# Fitting a minibinder to a strand edge on a LamB/YcsF family protein

An exposed β-strand edge offers backbone hydrogen bonds, but water can satisfy those too. A binder must pair with the strand while accommodating the nonpolar and charged side chains around it. That is the problem posed by this site on a LamB/YcsF family protein from Pseudomonadota.

Target sequence: MTQLRLNADVGESFGAWRMGQDEAVIPHIHLANIACGFHASDPDVMRSTIRLAQQHQVKIGAHPAYPDLQGFGRRSLQCTPEQVENLVLYQLGALQALCRAEGTEVTYVKPHGALYNDMMKNEALLRAILRGVKAYSEHLPLMIMSTADNSRAKAWRKRRVCS

Starting 86-residue minibinder: SELYDRLREVAAAHGMELLAVKTFHLPDPDDEDGGRKWQVDIYLRFEGARISVVLETPEEWLDENGRPSAEKVARLFHRFLRSFLQ

Structure prediction before any mutation:
Amino acid sequence: MTQLRLNADVGESFGAWRMGQDEAVIPHIHLANIACGFHASDPDVMRSTIRLAQQHQVKIGAHPAYPDLQGFGRRSLQCTPEQVENLVLYQLGALQALCRAEGTEVTYVKPHGALYNDMMKNEALLRAILRGVKAYSEHLPLMIMSTADNSRAKAWRKRRVCS
Amino acid sequence: SELYDRLREVAAAHGMELLAVKTFHLPDPDDEDGGRKWQVDIYLRFEGARISVVLETPEEWLDENGRPSAEKVARLFHRFLRSFLQ
């Protein structure tokens, strides 16, 4: 029997803005990467997204980013390793507090946007992120995605968007 | 399994302990013909921290039985780790 293991970025609304269609997506995924308020989301959106994920037995992951709401966390910021460690720990703690209030927990960490890309290119930042996650919990994994043909996948997405 | 054994060897060569490997055969939303793709989740311990690496394998990286080729997945995982952990 084939078992589905899908993840999606969710909880990316902010205030009155709706971003994505979390109610349509969450019932069909297994892992929810929930924005932690630095690139998207706010405390009310975070808590609503946690409830929706819990309702559908979806595992919750923290989706931390650089503090760049205007750029949706897609712009690289000049941060020291210690600053990166702290901003990951801070965002993880914020999401976990809301999870605890709902009787659930964060189960992994997957960084967003430029923070993720910087982590993949800079060992010092990767180690800083690992320190931030480990400082919170020695059992919480940092999730890393890898594609067999990354440049071909990017070219394919570009062609579909441009057509 | 051969996939597990090869991934364990690659992880060990980079100072990591393999904790688990899980494979999933998922619908591919980008495939217009309703095709499927394989995802390999690799769970590791590195310097006391936990990492999960999610590998998406294109269809051309399958063996003759339609499953992820142990050799090709291990080579991808090796290149991935080498790029980050020098």
């Amino acid at each position: 029997m084939t078992q589905l293991r899908l993840n999606a970025d969710v909880g990316e609304s902010f205030g009155a803005w709706r971003m994505g269609q979390d109610e349509a997506v969450i019932p069909h995924i297994h892992l929810a990467n929930i924005a932690c308020g630095f690139h998207a989301s706010d405390p009310d959106v975070m808590r609503s997204t946690i409830r929706l994920a819990q309702q559908h037995q979806v595992k919750i992951g923290a989706h931390p980013a650089y503090p760049d709401l205007q750029g949706f966390g897609r712009r690289s910021l000049q941060c020291t390793p210690e600053q990166v460690e702290n901003l990951v720990l801070y965002q993880l703690g914020a999401l976990q507090a809301l999870c605890r209030a709902e009787g659930t927990e964060v189960t992994y960490v997957k960084p967003h946007g430029a923070l993720y890309n910087d982590m993949m290119k800079n060992e010092a930042l990767l180690r800083a992120i690992l320190r931030g996650v480990k400082a919170y919990s020695e059992h919480l994994p940092l999730m890393i995605m890898s594609t067999a043909d990354n440049s071909r996948a990017k070219a394919w997405r570009k062609r579909r968007v441009c057509s | 399994s051969e996939l597990y054994d090869r991934l364990r060897e690659v992880a060990a060569a980079h100072g990591m302990e393999l904790l688990a490997v899980k494979t999933f055969h998922l619908p591919d939303p980008d495939d217009e013909d309703g095709g499927r793709k394989w995802q390999v989740d690799i769970y590791l311990r590195f310097e006391g921290a936990r990492i999960s690496v999610v590998l998406e394998t294109p269809e051309e990286w399958l063996d003759e039985n339609g499953r992820p080729s142990a050799e090709k997945v291990a080579r991808l995982f090796h290149r991935f780790l080498r790029s980050f952990l020098q």

The binder's third strand pairs with target L142, I144 and S146. Its second helix lays F80 and F84 against target M120, while binder D41 and E47 form salt bridges with target R5 and R127, respectively. All structures and outcomes here are computed predictions, and experiments might show something different.

## 1. R36S and G48D

Binder R36, in the second strand, grazes target T2, and binder G48, in a loop, just reaches target K134 and E138. Against the target, this form is predicted to perform on a par with the running best, here the starting design. Its placement is uncertain, so contacts offer no explanation, and neither replacement is kept.

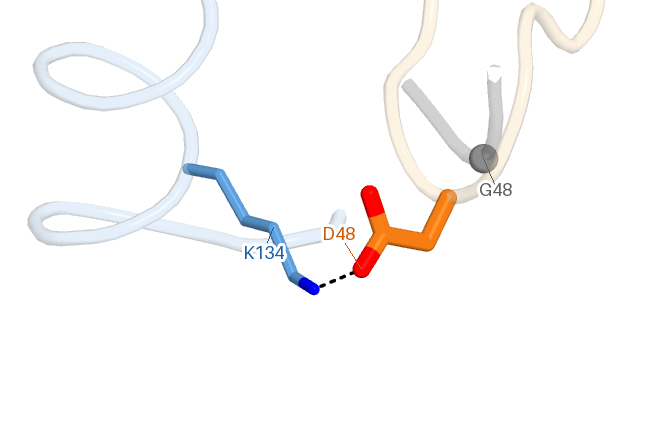
G48D is shown near target K134, with the old residue gray, the new one orange and the target's residues blue. Dashes in these pictures mark polar contacts in a single prediction; the discussion ignores those that don't recur across predictions.

## 2. F24W and D30I

In the binder's first strand, F24 rests on target Q3 and R5, while loop residue D30 has no steady partner. At a glance, the pair seems neutral for predicted binding. The model cannot place the new side chains reliably, and the starting design stays.

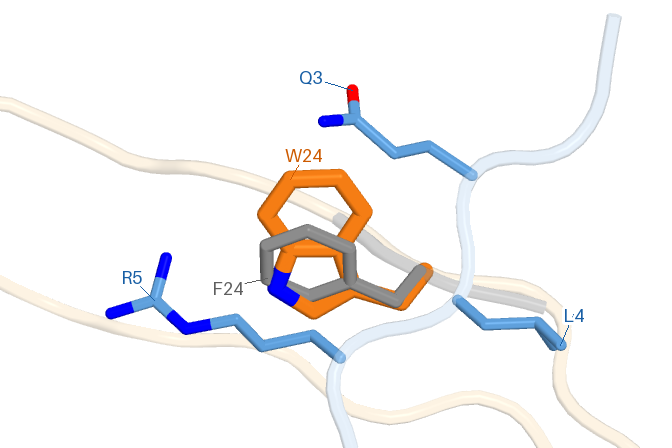
F24W, laid onto the earlier design's pose, appears with target Q3, L4 and R5.

## 3. F24Y and F46L

Binder F24, beside target Q3 and R5, gains a hydroxyl, and second-strand F46 gives up the ring that lies against target R127 and L130. The predictions class this mutant as affinity-neutral, and it is set aside. Binder Y24 keeps only target R5, and L46 merely brushes its former partners, suggesting some tolerance for looser packing.

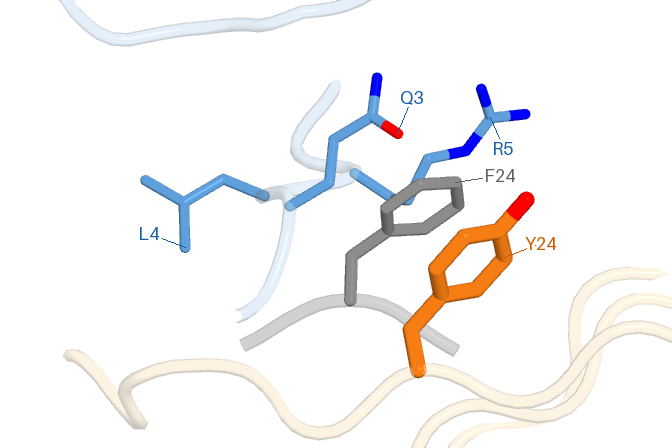
F24Y is drawn beside target Q3, L4 and R5.

## 4. A49E and R50K

On the binder's pairing strand, A49 touches target L130, while R50 lies against target H139 and P141 and shares a backbone hydrogen bond with target L142. Once both replacements are introduced, the modelled interaction weakens, so they are dropped. No dependable structure emerges. A carboxylate beside nonpolar target L130 could be costly, but the lysine may also contribute.

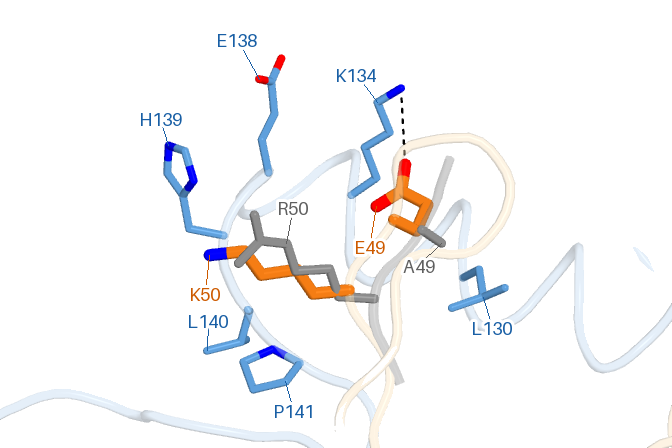
A49E and R50K appear with target L130, K134, H139 and P141.

## 5. L85E

Binder L85, just past the second helix, lightly touches target E123 and L126. The L85E form is predicted to perform worse than the running best and is discarded. Its geometry is unresolved, but glutamate would plausibly repel target E123 and make a poor neighbour for target L126.

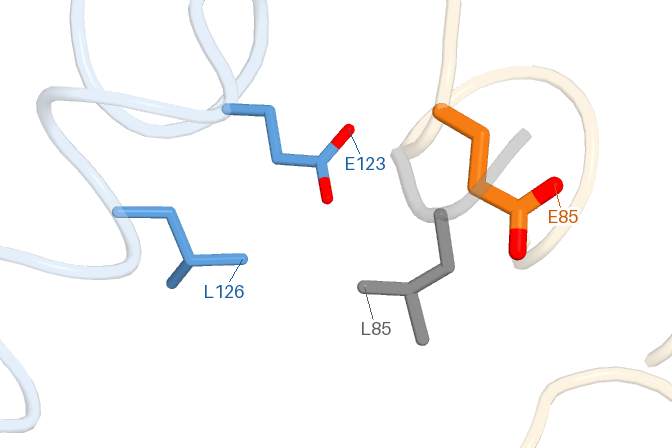
L85E is shown with target E123 and L126.

## 6. D30L and R50Y

Binder D30 makes no lasting contact, whereas R50 leans on target H139 and P141. In the prediction, these replacements seem to leave binding about level, and neither is retained. The pose is uncertain, though the result suggests that a positive charge at binder position 50 is dispensable.

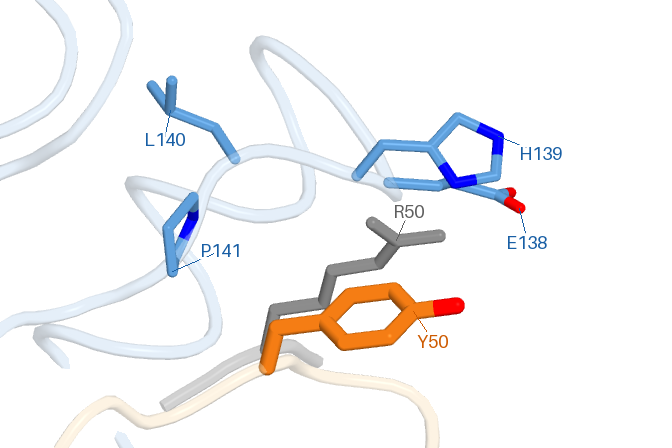
R50Y is drawn near target E138, H139, L140 and P141.

## 7. L76H

L76 sits in the binder's second helix without a steady target contact. This mutant is predicted to be strongly affinity-enhancing and becomes the running best. H76 also lacks a steady partner, although binder E47 now presses against target R127. The contacts do not explain so large a gain; the more polar side chain may alter how the helix settles.

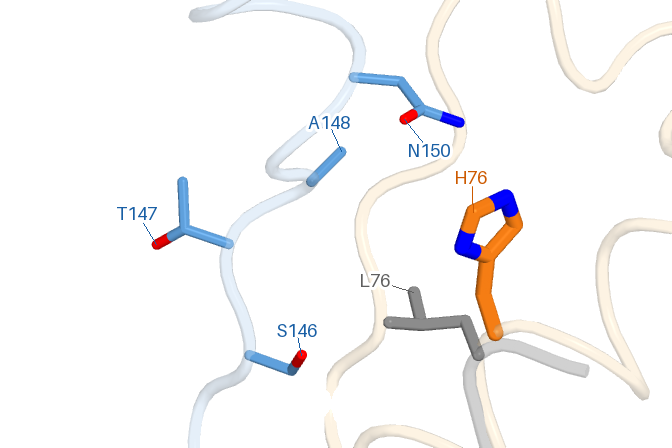
L76H appears with target S146, T147, A148 and N150.

## 8. S52L and E56P

In the binder's third strand, S52 makes backbone hydrogen bonds with target L142 and I144, and E56 skims target S146 and T147. With both replacements in place, the computed interaction strengthens greatly, and they join L76H in the running best.

Binder L52 preserves the backbone bonds and adds packing against target M143, while P56 only grazes target S146 and A148. Leucine may bury nonpolar surface beside the paired strands, and proline may stiffen the backbone, but their contributions cannot be separated.

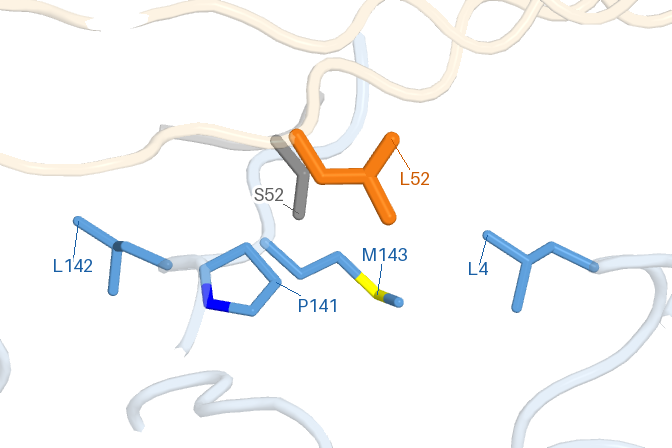
S52L is shown among target L4, P141, L142 and M143.

## 9. F80Y and F84V

From the binder's second helix, F80 covers target M120 and I144 through T147, while F84 meets target M120, L126 and I144. This form is expected to bind less well than the running best, so both phenylalanines stay.

Binder Y80 keeps most of the packing and hydrogen-bonds to the backbone of target M145, but V84 reaches only target M120. Valine is short and ill suited to helices, so it may underfill this patch, though it is not tested alone.

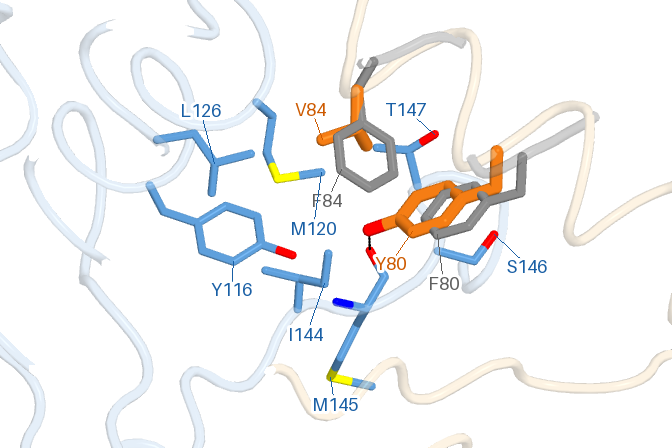
F80Y and F84V appear with target M120, L126, I144 and M145.

## 10. F24N and L52I

Binder F24 now rests on target Q3, and L52 on target M143. Predicted binding seems little changed by the pair, which is not carried forward. Binder N24 hydrogen-bonds to target Q3, I52 keeps the strand pairing but turns to target P141, and F80 loses target M145. Either branched nonpolar side chain may therefore serve at position 52.

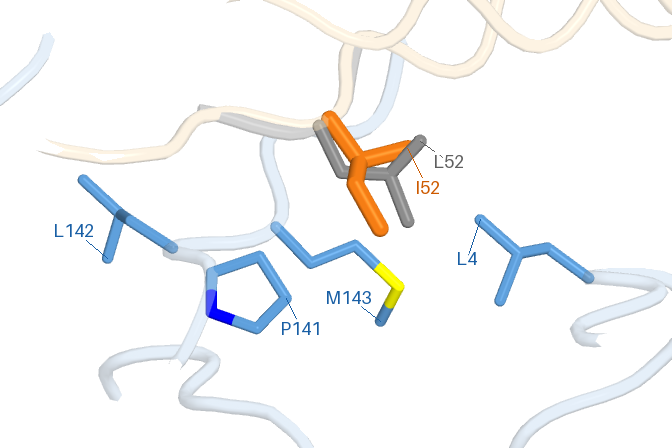
L52I is drawn with target L4, P141, L142 and M143.

## 11. E47Y

Binder loop residue E47 lies against target R127 and forms a salt bridge with it. The prediction classes E47Y as strongly affinity-reducing, and glutamate stays.

Tyrosine still touches target R127 and hydrogen-bonds to target E123, but the binder shifts: its G48 backbone bonds to target K134, while its F46 leaves target L130. The new hydrogen bonds apparently cannot repay the lost charge pair and packing.

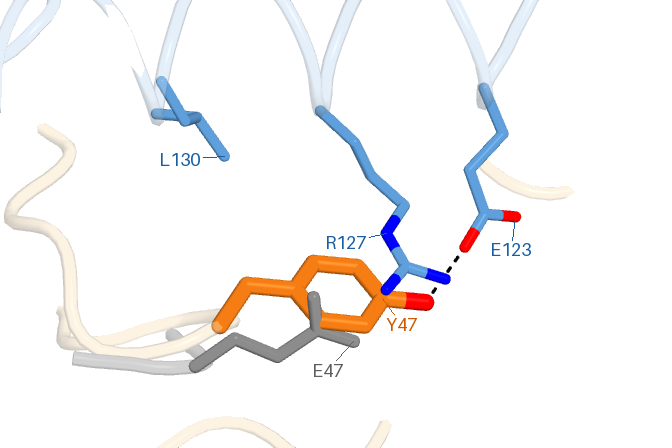
E47Y is shown beside target E123, R127 and L130.

## 12. F24H and F80K

Binder F24 touches target Q3, and F80 spans target M120 and I144 through T147. Once the replacements are introduced, the modelled interaction persists at about the same strength, and the running best stands.

Binder H24 moves to target R5. K80 sheds most of the ring's packing but touches target S146 and bonds to the backbone of target M145, while the binder's P29 backbone bonds to target R159. These polar gains may offset the loss.

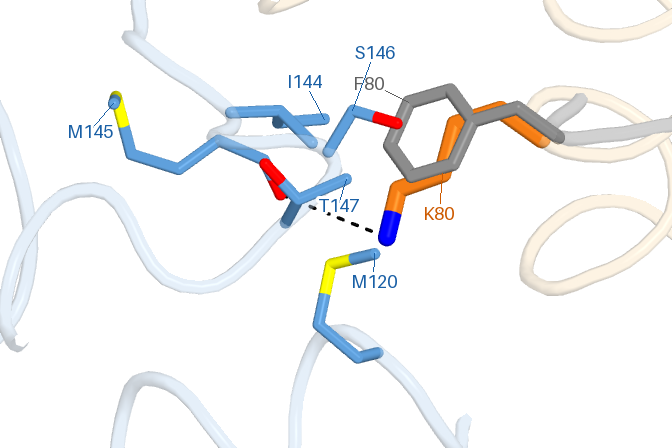
F80K appears with target M120, I144, M145 and S146.

## 13. F24Y

This time the binder's F24, which contacts target Q3, is replaced alone. The F24Y form is predicted to perform much like the running best and is not kept. Tyrosine touches target Q3 and R5, while binder F80 loses target M145. The hydroxyl appears to add little.

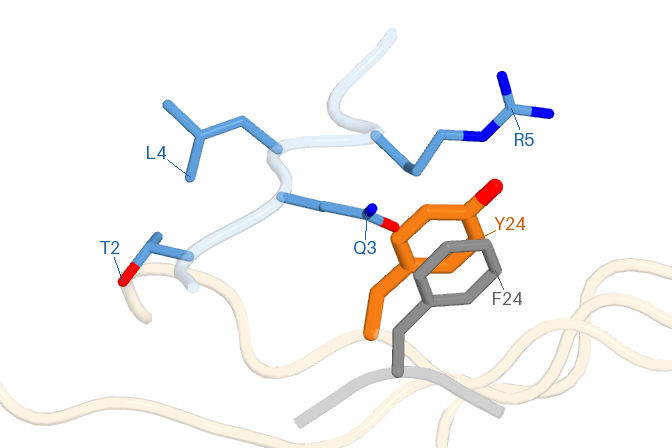
F24Y is drawn with target T2, Q3, L4 and R5.

## 14. F77I and F84L

In the binder's second helix, F77 has no regular partner, while F84 meets target M120, L126 and I144. The pair seems to help predicted binding, and both enter the running best.

Binder I77 brushes target S146, and L84 loses target I144 but holds M120 and, unlike valine, L126. Binder H76 now hydrogen-bonds to target S146, and the E47 backbone to target K134, although E47 and F80 lose packing against target R127 and M145, respectively. Smaller side chains may let the helix seat better, but neither replacement can take sole credit.

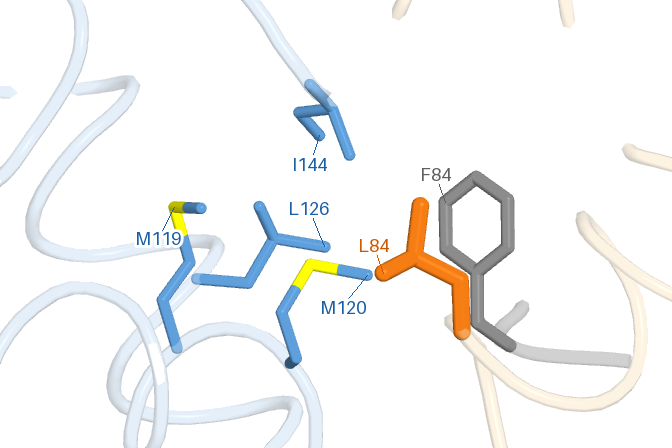
F84L is shown among target M119, M120, L126 and I144.

## 15. Y43W and E60D

Binder Y43, in the second strand, just reaches target R5, and loop residue E60 has no persistent contact. This mutant is computed to be affinity-neutral and is not adopted. W43 and D60 remain just as peripheral, which may explain the result, although binder L85 loses its packing against target E123.

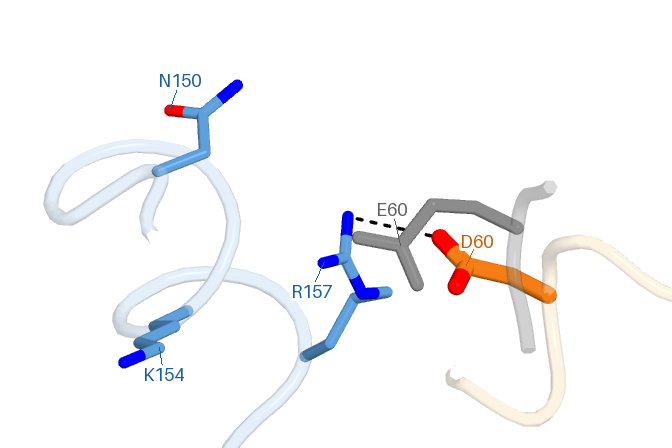
E60D appears with target N150, K154 and R157.

## What this target wants from a binder

The best design overall comes from trial 14. It carries S52L, E56P, L76H, F77I and F84L, and is predicted to bind far better than the start.

Its sequence: SELYDRLREVAAAHGMELLAVKTFHLPDPDDEDGGRKWQVDIYLRFEGARILVVLPTPEEWLDENGRPSAEKVARHIHRFLRSLLQ

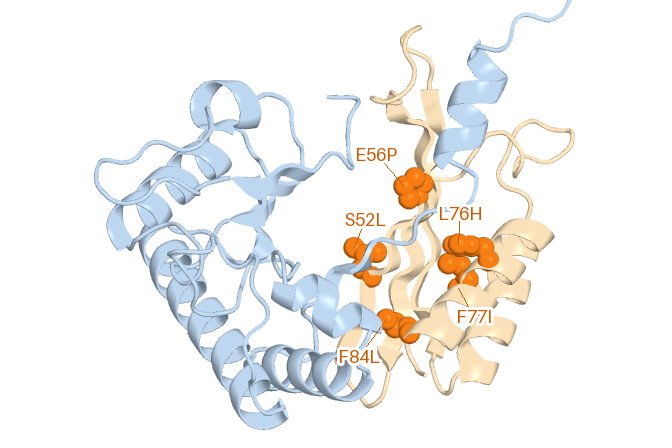
The whole final complex shows the target in pale blue and the binder in pale orange, with side chains that differ from the start as orange spheres.

The predictions favor a binder strand whose positions 50, 52 and 54 pair with the backbone of target L142, I144 and S146. Nonpolar side chains accompany that pairing: leucine or isoleucine at 52, alongside I51, V54 and P56. Binder D41 and E47 meet target R5 and R127, with the evidence strongest for keeping glutamate at 47.

On the binder's helix, they favor histidine at 76 and isoleucine at 77 together with leucine at 84, which reaches target M120 and L126. Binder F80 packs broadly, though lysine is tolerated there in one combination, and position 24 accepts varied side chains.

They disfavor tyrosine at binder position 47, glutamate at 85, and the pairs A49E with R50K and F80Y with F84V.